# Matching a Charged and Apolar Surface: Changes to an Antibody Fv

How does a binder grip a surface where acidic and basic side chains crowd around a few apolar ones? Each buried charge wants a partner, while the apolar patches want close packing. The target is a gluconate 2-dehydrogenase subunit 3 family protein from Balneolaceae, and the binder is an antibody Fv with a heavy and a light chain. Every structure and outcome here is computed by a structural model, not measured: plausible, but unverified. Residues are numbered sequentially along each chain.

Target sequence: MRLKTGSLSNGITRRCFLKVSAIWAGGAWIVGVPALSANPYRVLTDQEAEIMDALADCIIPPGDFYGGKDALVTRFIDRQIGPYGHLQKEKEMYQTCLSALNRGSKAEFGRNFVDLFEEQKIVYLTDIEGGKYNHQSNERGWGRFSPSAFFNTVRNHCMMGFYGSPDHGGNKDYVSYRMLGLF

Starting binder, the first parent sequence: VH: EVQLVESGGALVQPGRSLRLSCAASGFTFDSYVMHWVRQAPGKGLEWVSGISARGSFIGYADSVKGRFTISRDNAKNSLYLQVNSLRAEDTALYYCVKRGFDPDDDDDDDVEFHYWGQGTLVTVSS VL: DIVMTQFPLSLPVTPGEPASISCRSSQSLVGYNGRIFLDWYLQKPGQSPQLLIYLLSNRASGVPDRFSGSGSGTDFTLKISRVEAEDVGVYYCMQDFRTYTFGQGTRLEIK

Predicted complex (target, then binder):
């Protein structure tokens, strides 16, 4: 990856741009692109999307076929919680609860959710599903949302994105249709 | 500003018990995972046990399972280690350790300082 | 348990010269997003351990840039580009991938 510093060297902004443009996004360097174009999502921040990818892979694990991350379930959710999406009423829930889930992970395990062992992720999510944290939700930033209700809702949305039409952002390469033998 | 002060170490005979304590200050104690790490004289470091912020998850090294019990009292900002059935190989300086991210820091590449106390010495001698 | 093995165990160094400490894990320390859960600690004489490097290559706050960490999933290196007198002590690698296991330590001394 290289920027033509000479052709873009009219001003101090090229030095700031180089440091920002060195951000590793999706396994590729984005050359000559402003930092704002590094986030492929319309609604979710990069951190929220990373958490959502890991969560989707817990709900739809990778194996012989794509898991939730590689099937782009997070892209489906991002599109659907945005303007004109079918899940736009759930936007606040995602923006609040993904962050809260990560705060709980740090408090319980000393790590971000994405960095937990698979067995830790399963234990943590099982406890969330079972309502363990519902009584203390305000203390970890869940706001008005129930942790167990959040998990159940996200699981349903992951299934919608994985088994639905790729036109809505998920089911990359028709992976769920291939998995079911539909072609 | 973070302070961790251990106490309760003593010279004891094999088979006896002690209760080690760690008084914490300078941070929101009930938001962090806490650990005990020990170091035998002239030897390296060994993780002993860890406990989650609310006590929901507890881990032990195989060498101490069934003999040691970690606990915390978040109202007193205190971490404890009950050390039972002490053996010669348990002789060590026992450190109280604060590890982990600030739960309220959204930057997942940041790691907070790891703070270690000064240690409390347990000597097991016949 | 993941076994951490350090080399060398004793490292005499002339001040101003570089130093290199190796660490090997019995299992890969690579996590879900490709992060490598390997830390380095320094225990100076008479002091408690202090964190130097976390997640393979990130320097902890206040650690001079002469310290650097690198490696693969099982083979790791701590480098000191120019050893100073204050660098004397025992260096430990630690895996933070599955529970916590320290290497045996490398005692760095000035010749």
């Amino acid at each position: 990856m290289r920027l033509k510093t000479g052709s873009l060297s009219n001003g101090i902004t090229r030095r700031c741009f180089l440091k920002v443009s060195a951000i590793w996004a999706g396994g590729a360097w984005i050359v000559g692109v402003p930092a704002l174009s590094a986030n492929p999502y319309r609604v979710l921040t990069d951190q929220e999307a990373e958490i959502m990818d890991a969560l989707a892979d817990c709900i739809i694990p990778p194996g012989d076929f794509y898991g939730g991350k590689d099937a782009l379930v997070t892209r489906f959710i991002d599109r659907q919680i945005g303007p004109y999406g079918h899940l736009q009423k759930e936007k606040e829930m995602y923006q609040t609860c993904l962050s809260a889930l990560n705060r709980g992970s740090k408090a319980e395990f000393g790590r971000n959710f994405v960095d937990l062992f698979e067995e830790q992720k399963i234990v943590y999510l099982t406890d969330i599903e079972g309502g363990k944290y519902n009584h203390q939700s305000n203390e970890r930033g869940w706001g008005r949302f129930s942790p167990s209700a959040f998990f159940n809702t996200v699981r349903n949305h992951c299934m919608m994105g994985f088994y639905g039409s790729p036109d809505h952002g998920g089911n990359k390469d028709y992976v769920s249709y291939r998995m079911l033998g539909l072609f | 500003e973070v302070q961790l002060v251990e106490s309760g170490g003593a010279l004891v005979q094999p088979g006896r018990s002690l209760r080690l304590s760690c008084a914490a200050s300078g941070f929101t104690f009930d938001s962090y995972v806490m650990h005990w790490v020990r170091q035998a004289p002239g030897k390296g470091l060994e993780w002993v046990s860890g406990i989650s912020a609310r006590g929901s998850f507890i881990g032990y090294a195989d060498s101490v399972k069934g003999r040691f019990t970690i606990s915390r009292d978040n109202a007193k900002n205190s971490l404890y280690l009950q050390v039972n059935s002490l053996r010669a190989e348990d002789t060590a300086l026992y450190y109280c350790v604060k590890r982990g991210f600030d739960p309220d820091d959204d930057d997942d590449d940041d790691v907070e300082f790891h703070y270690w106390g000064q240690g409390t010495l347990v000597t097991v001698s016949s | 348990d993941i076994v951490m093995t350090q080399f060398p165990l004793s490292l005499p160094v002339t001040p101003g010269e570089p130093a290199s400490i190796s660490c090997r894990s019995s299992q890969s320390l690579v996590g879900y997003n490709g992060r490598i859960f390997l830390d380095w600690y320094l225990q100076k004489p008479g002091q408690s351990p202090q964190l130097l490097i976390y997640l393979l290559s990130n320097r902890a706050s206040g650690v001079p840039d002469r310290f650097s960490g690198s490696g693969s999933g099982t083979d790791f290196t701590l480098k000191i580009s120019r050893v100073e007198a204050e660098d004397v002590g025992v260096y430990y690698c630690m895996q933070d991938f599955r529970t916590y296991t320290f290497g045996q330590g490398t005692r760095l001394e000035i010749k």

In the starting model, the heavy chain mainly covers target residues Lys106 to Phe109 and their neighbors, while the light chain mainly faces Glu50 and the stretch from Arg111 to Glu119.

1. What happens when the heavy chain takes S31D/A53G/F57Y/R99F? In the parent sequence, Ser31 (CDR-H1) only grazes target Ala107 and Arg140. In CDR-H2, Ala53 packs on Ala107 and shares a backbone hydrogen bond with it, and Phe57 packs on Glu108, Phe109 and Val123. Arg99 (CDR-H3) has no steady contact. The design is predicted to strengthen binding and becomes the new parent sequence. Tyr57 keeps the packing and adds hydrogen bonds to Asp127 and Tyr133, while Gly53 keeps its backbone bond. The added hydroxyl probably suits this mixed polar and apolar pocket, but four changes share the result.

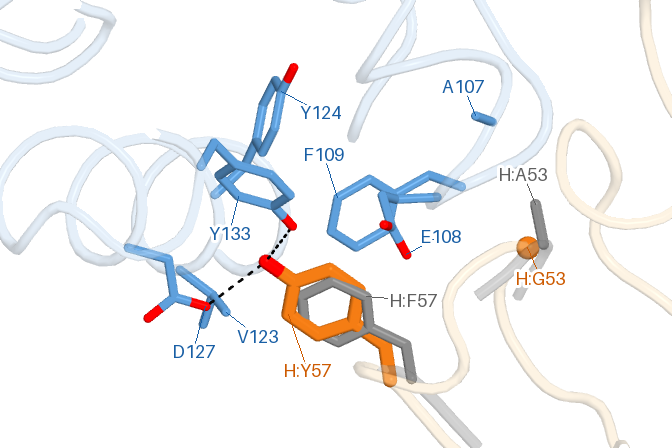
Heavy F57Y and A53G near target Ala107, Glu108, Phe109, Val123, Tyr124, Asp127 and Tyr133; old side chains are gray, new ones orange and target residues blue. Throughout, dashed lines are the polar contacts of just the one model drawn; only those that persist from model to model count as bonds in the text.

2. Can glutamine stand in for that tyrosine? The design is heavy Y57Q/G100D. Tyr57 has the contacts just described, and Gly100 (CDR-H3) merely brushes target Gly110. The calculation strongly disfavors the pair, and the parent sequence stays. The model finds no reliable placement for this binder, so there are no new contacts to read. Loss of the aromatic ring may contribute, though G100D could matter too.

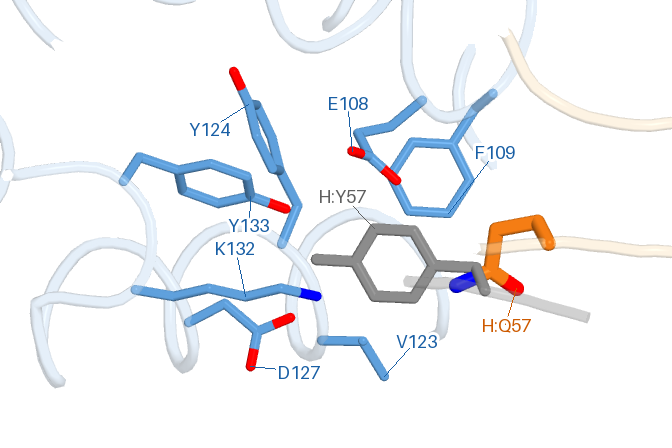
Heavy Y57Q near target Glu108, Phe109, Val123, Tyr124, Asp127, Lys132 and Tyr133.

3. How do four changes spread over both chains fare: heavy D30Q/S52M with light Y32M/R35Y? Heavy Asp30 (CDR-H1) has no steady contact, and heavy Ser52 (CDR-H2) packs on and hydrogen-bonds to Glu108. In CDR-L1, light Tyr32 packs on Ala54 and hydrogen-bonds to Asp57, while light Arg35 packs on and forms a salt bridge with Asp115. Binding is predicted to diminish greatly, so the parent sequence is unchanged. Again the model settles on no dependable pose. One likely factor is that tyrosine cannot replace arginine's positive charge beside Asp115.

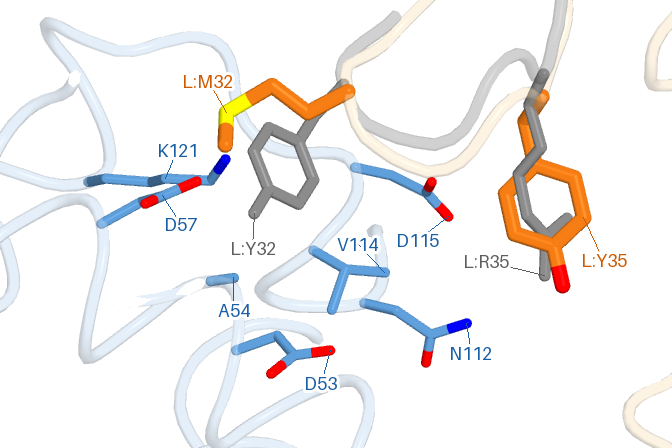
Light Y32M and R35Y, laid onto the earlier design's pose, near target Asp53, Ala54, Asp57, Asn112, Val114, Asp115 and Lys121.

4. Could new charges serve better around position 57? The design is heavy S56D/Y57R with light F97T/R98F. Heavy Ser56 only skims Glu108, Lys132 and Tyr133; heavy Tyr57 packs and hydrogen-bonds as before. In CDR-L3, light Phe97 lightly touches Arg111 and Phe117, and light Arg98 packs on Phe117 and pairs with Glu119. The design is predicted to weaken binding and is not kept. Asp56 does form a salt bridge with Lys132, and Arg57 with Glu108 and Asp127. However, Phe98 loses the Glu119 pairing, and light Asn33 loses its contacts with Glu50. The new charge pairs apparently do not repay the losses.

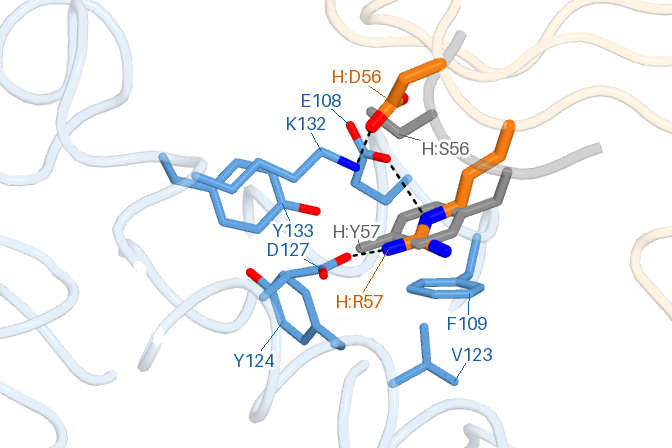
Heavy Y57R and S56D near target Glu108, Phe109, Val123, Tyr124, Asp127, Lys132 and Tyr133.

5. What if two aspartates in CDR-H3 become aromatic, as heavy D104Y/D108F? Neither has a steady contact in the parent sequence. The calculation favors this design, which becomes the new parent sequence. Tyr104 packs on Arg103 and Arg140, and its side chain hydrogen-bonds to the backbone of Arg140. Phe108 packs on Gln47, Glu50, Ile51, Asn112 and Val114, and its backbone bonds to Gln47. Idle acids giving way to aromatic packing is a reasonable explanation, though the two changes are not separated.

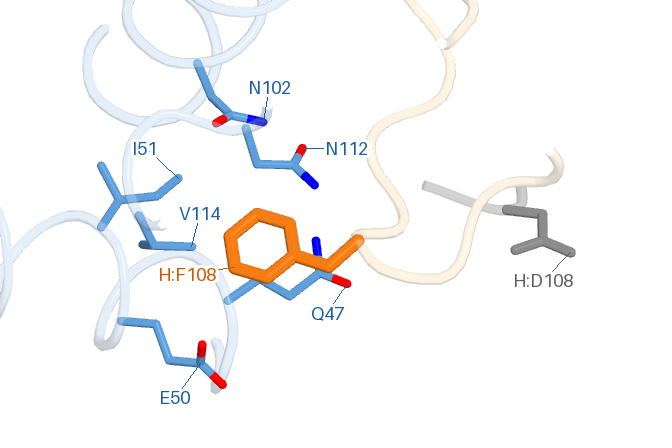
Heavy D108F, with the old binder laid onto the new pose, near target Gln47, Glu50, Ile51, Asn102, Asn112 and Val114.

6. Does the light chain need its arginine at position 35? Heavy G100T/light R35V puts the question, with a second change alongside. Gly100 grazes Gly110; Arg35 forms salt bridges with Glu50 and Asp115 and packs on the latter. Predicted binding falls sharply, and the parent sequence stands. Thr100 now packs on Gly110, but Val35 only brushes Arg14, and the whole pose shifts. Leaving two acids without their positive partner likely hurts, although G100T may share the blame.

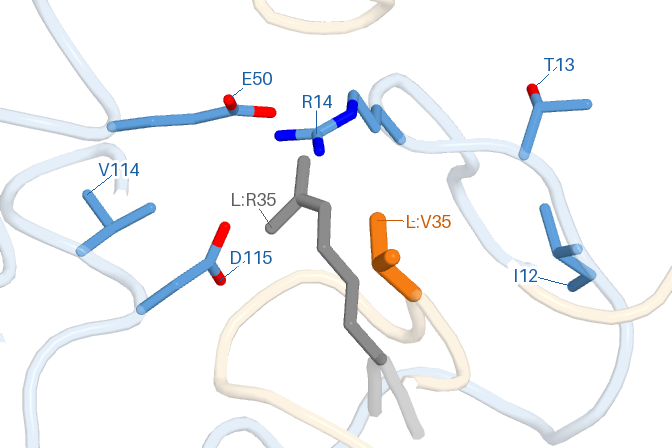
Light R35V near target Ile12, Thr13, Arg14, Glu50, Val114 and Asp115.

7. What do a hydroxyl in CDR-H3 and a missing side chain in CDR-L3 do together? The design is heavy F101Y/light R98G. Phe101 packs on Lys106, and Arg98 packs on Phe117 and pairs with Glu119. The pair is predicted to diminish binding, so the parent sequence remains. Tyr101 packs more widely, on Lys106, Arg111 and Asn112, while Gly98 makes only glancing contacts. Losing the charge opposite Glu119 is the likelier cost.

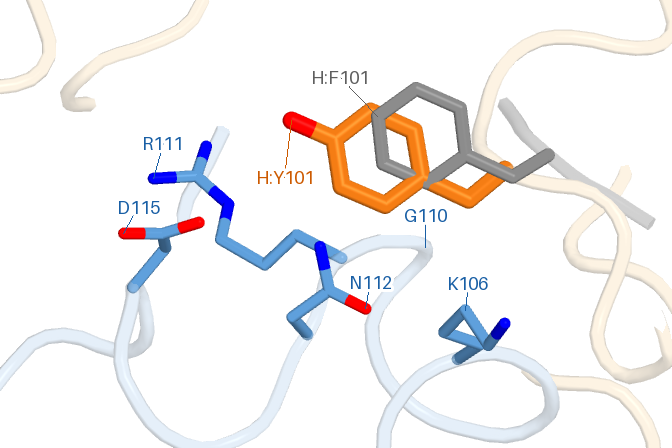
Heavy F101Y near target Lys106, Gly110, Arg111, Asn112 and Asp115.

8. Is there room for a larger residue at heavy position 33? The design is heavy Y32M/V33Y/D105E/E112D. Tyr32 grazes Ala107, Val33 packs on Glu108 and Phe109, Asp105 makes a backbone hydrogen bond to Lys106, and Glu112 has no steady contact. The calculation disfavors the set by a wide margin, and it is dropped. Yet the direct contacts at all four positions survive almost unchanged. The visible losses are elsewhere: Asp30 and Tyr104 let go of Arg140. The bulk of Tyr33 may disturb the fit, but the contacts do not prove it.

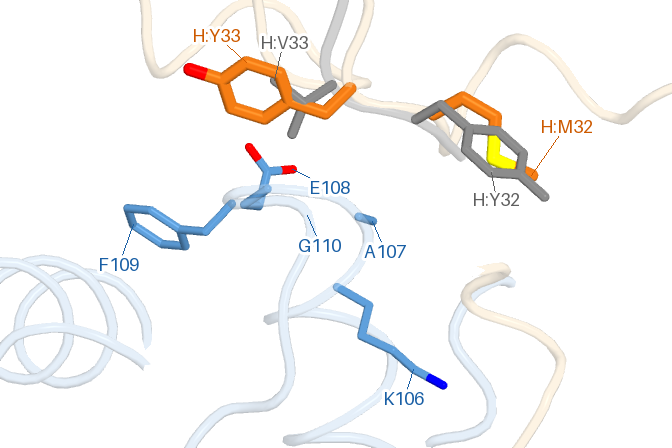
Heavy V33Y and Y32M near target Lys106, Ala107, Glu108, Phe109 and Gly110.

9. How much does light Tyr32 contribute? The design is light Y32S/D39L, both in CDR-L1. In the present parent sequence, Tyr32 only skims Asp57, Lys69, Val114 and Lys121, and Asp39 has no steady contact. Binding is predicted to improve, and this design becomes the new parent sequence. Ser32 still skims Val114 and Lys121, and Leu39 touches nothing steadily. Elsewhere, heavy Arg54 trades its salt bridge with Glu139 for side-chain hydrogen bonds to the backbones of His135 and Gln136. Little is given up at the changed positions, but their contacts do not explain the gain.

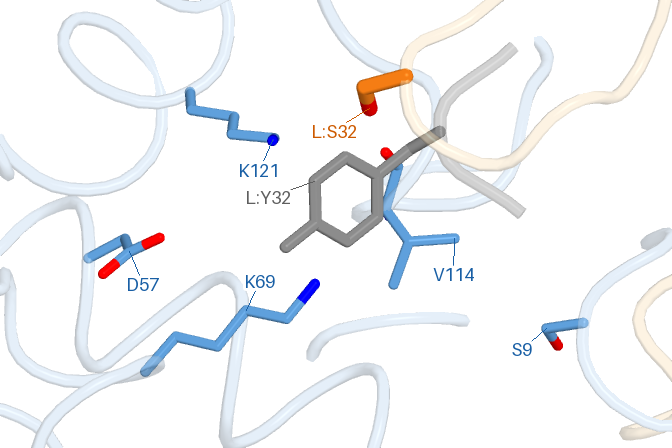
Light Y32S near target Ser9, Asp57, Lys69, Val114 and Lys121.

10. Can smaller residues do the work of light Asn33 and Arg35? In N33S/R35G, Asn33 starts out packing on Val114 and hydrogen-bonding to its backbone, while Arg35 packs on and pairs with Asp115. The design is predicted to weaken binding, leaving the parent sequence in place. Ser33 hydrogen-bonds to Asp115, but Gly35 makes no steady contact. A hydrogen bond is probably a poor substitute for arginine's charge here.

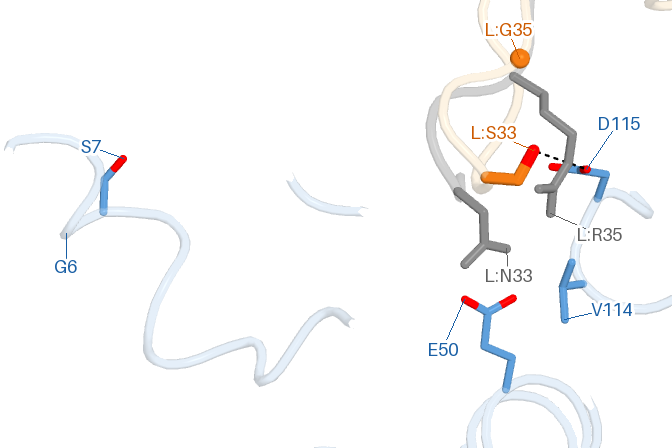
Light N33S and R35G near target Gly6, Ser7, Glu50, Val114 and Asp115.

11. Would a small hydroxyl suffice at heavy position 57? The design is heavy Y57S/light D96E. Tyr57 packs on Glu108, Phe109, Val123 and Tyr133 and hydrogen-bonds to Asp127 and Tyr133; Asp96 makes a backbone hydrogen bond to Arg111. A large loss of binding is predicted, and the parent sequence is retained. Glu96 keeps its bond, whereas Ser57 reaches nothing steadily and heavy Arg54 loses its bonds to His135 and Gln136. Serine is likely too small to fill the tyrosine's place.

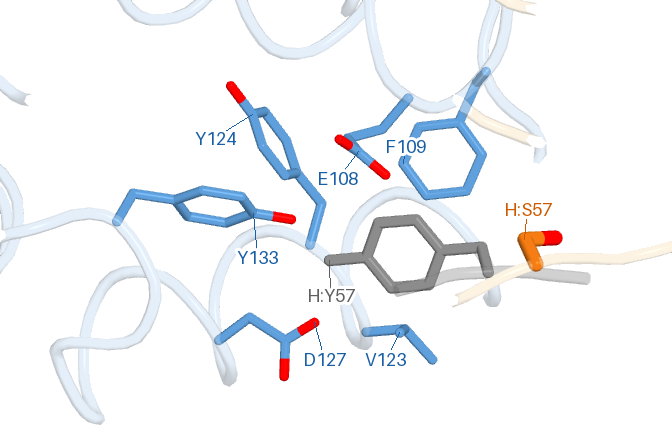
Heavy Y57S near target Glu108, Phe109, Val123, Tyr124, Asp127 and Tyr133.

12. Do the remaining heavy-chain acids matter? D31A/D110W removes two: Asp31 pairs with Arg140, and Asp110 with Lys106. The calculation disfavors the design, so it is not carried forward. Ala31 and Trp110 make only light contacts, and Phe108 loses its backbone bond to Asn112. The likely reason is the loss of negative charge facing basic target residues, though neither change is tested alone.

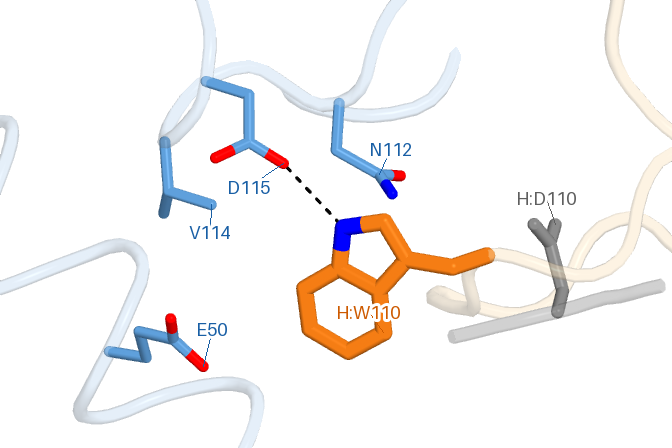
Heavy D110W, with the old binder laid onto the new pose, near target Glu50, Asn112, Val114 and Asp115.

13. What follows from an acid at light position 32 and a smaller apolar residue at 37? In light S32D/F37L, Ser32 begins by skimming Val114 and Lys121, and Phe37 by packing on Asp115. The design is predicted to diminish binding, and the parent sequence holds. Asp32 grazes Leu116, Phe117 and Glu118, and Leu37 only grazes Arg111. Leucine probably misses the packing that the larger aromatic ring supplies, but S32D may also matter.

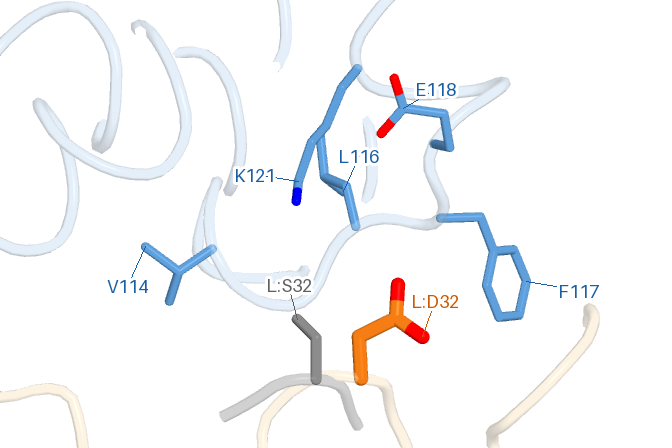
Light S32D near target Val114, Leu116, Phe117, Glu118 and Lys121.

14. Does heavy F101Y behave differently with another partner, light F97R? Phe101 packs on Lys106; Phe97 packs on Phe117 and makes a backbone hydrogen bond to Arg111. Weaker binding is predicted, and the parent sequence stays. Tyr101 packs on Lys106 and Gly110, while Arg97 still packs on Phe117 but loses the bond to Arg111. A positive charge close to Arg111 is plausibly unwelcome.

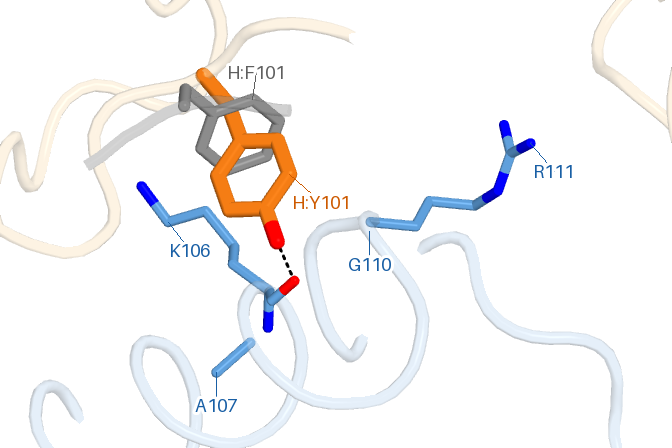
Heavy F101Y near target Lys106, Ala107, Gly110 and Arg111.

15. Can polar and apolar residues trade places? The design is heavy V33N with light N33L/N58M/F97Y. Heavy Val33 packs on Glu108 and Phe109; light Asn33 packs on Val114 and bonds to its backbone; light Asn58 (CDR-L2) has no steady contact; light Phe97 acts as before. Predicted binding drops severely, and the design is set aside. Heavy Asn33 gains a hydrogen bond to the backbone of Phe109 but loses the packing. Light Leu33 keeps the packing but loses the hydrogen bond. Each swap probably satisfies only half of what its site offers.

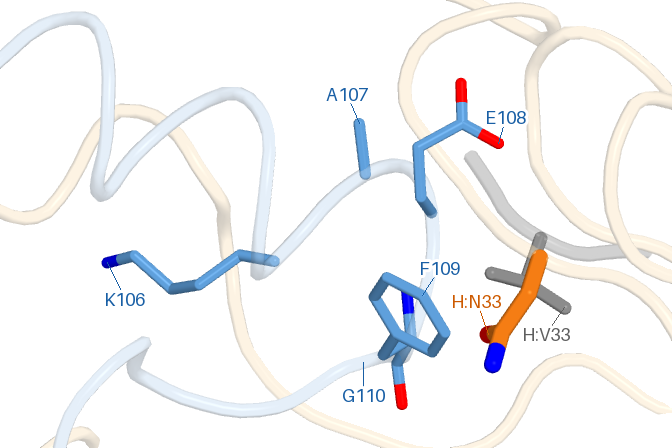
Heavy V33N near target Lys106, Ala107, Glu108, Phe109 and Gly110.

The best design overall is therefore the parent sequence set by light Y32S/D39L, which also carries heavy S31D/A53G/F57Y/R99F and D104Y/D108F. Its binding is predicted to be far stronger than that of the starting binder.

Final sequence: VH: EVQLVESGGALVQPGRSLRLSCAASGFTFDDYVMHWVRQAPGKGLEWVSGISGRGSYIGYADSVKGRFTISRDNAKNSLYLQVNSLRAEDTALYYCVKFGFDPYDDDFDDVEFHYWGQGTLVTVSS VL: DIVMTQFPLSLPVTPGEPASISCRSSQSLVGSNGRIFLLWYLQKPGQSPQLLIYLLSNRASGVPDRFSGSGSGTDFTLKISRVEAEDVGVYYCMQDFRTYTFGQGTRLEIK

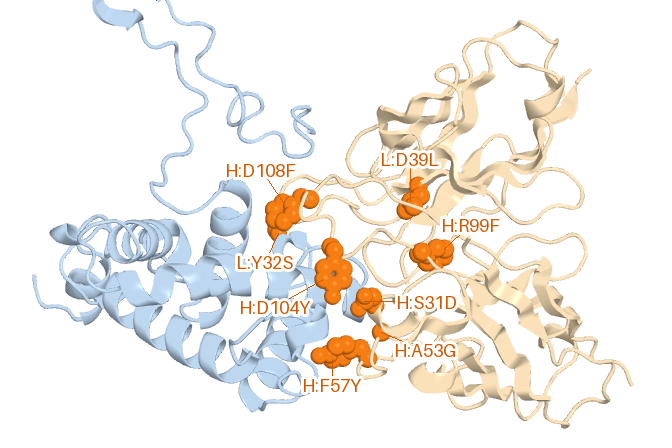
The whole final complex, with the target in pale blue, the binder in pale orange and the side chains that differ from the start as orange spheres.

What does this target want from a binder? The predictions favor tyrosine at heavy position 57, where an aromatic ring and a hydroxyl work together; glutamine, arginine and serine all appear in weaker designs, though always with other changes. They favor a compact apolar residue at heavy 33, and an aromatic one at heavy 108 to pack around Ile51 and Val114. Heavy Asp31 and Asp110 seem useful opposite Arg140 and Lys106. On the light chain, arginine at 35 answers Asp115, and arginine at 98 answers Glu119; every replacement tried at either position comes in a weaker design. Asparagine at light 33 and phenylalanine at 37 and 97 also look worth keeping. The things to avoid are removing a paired charge, shrinking a packed aromatic, and assuming that a new contact repays a lost one. Because every design combines changes, these remain leads to test one at a time.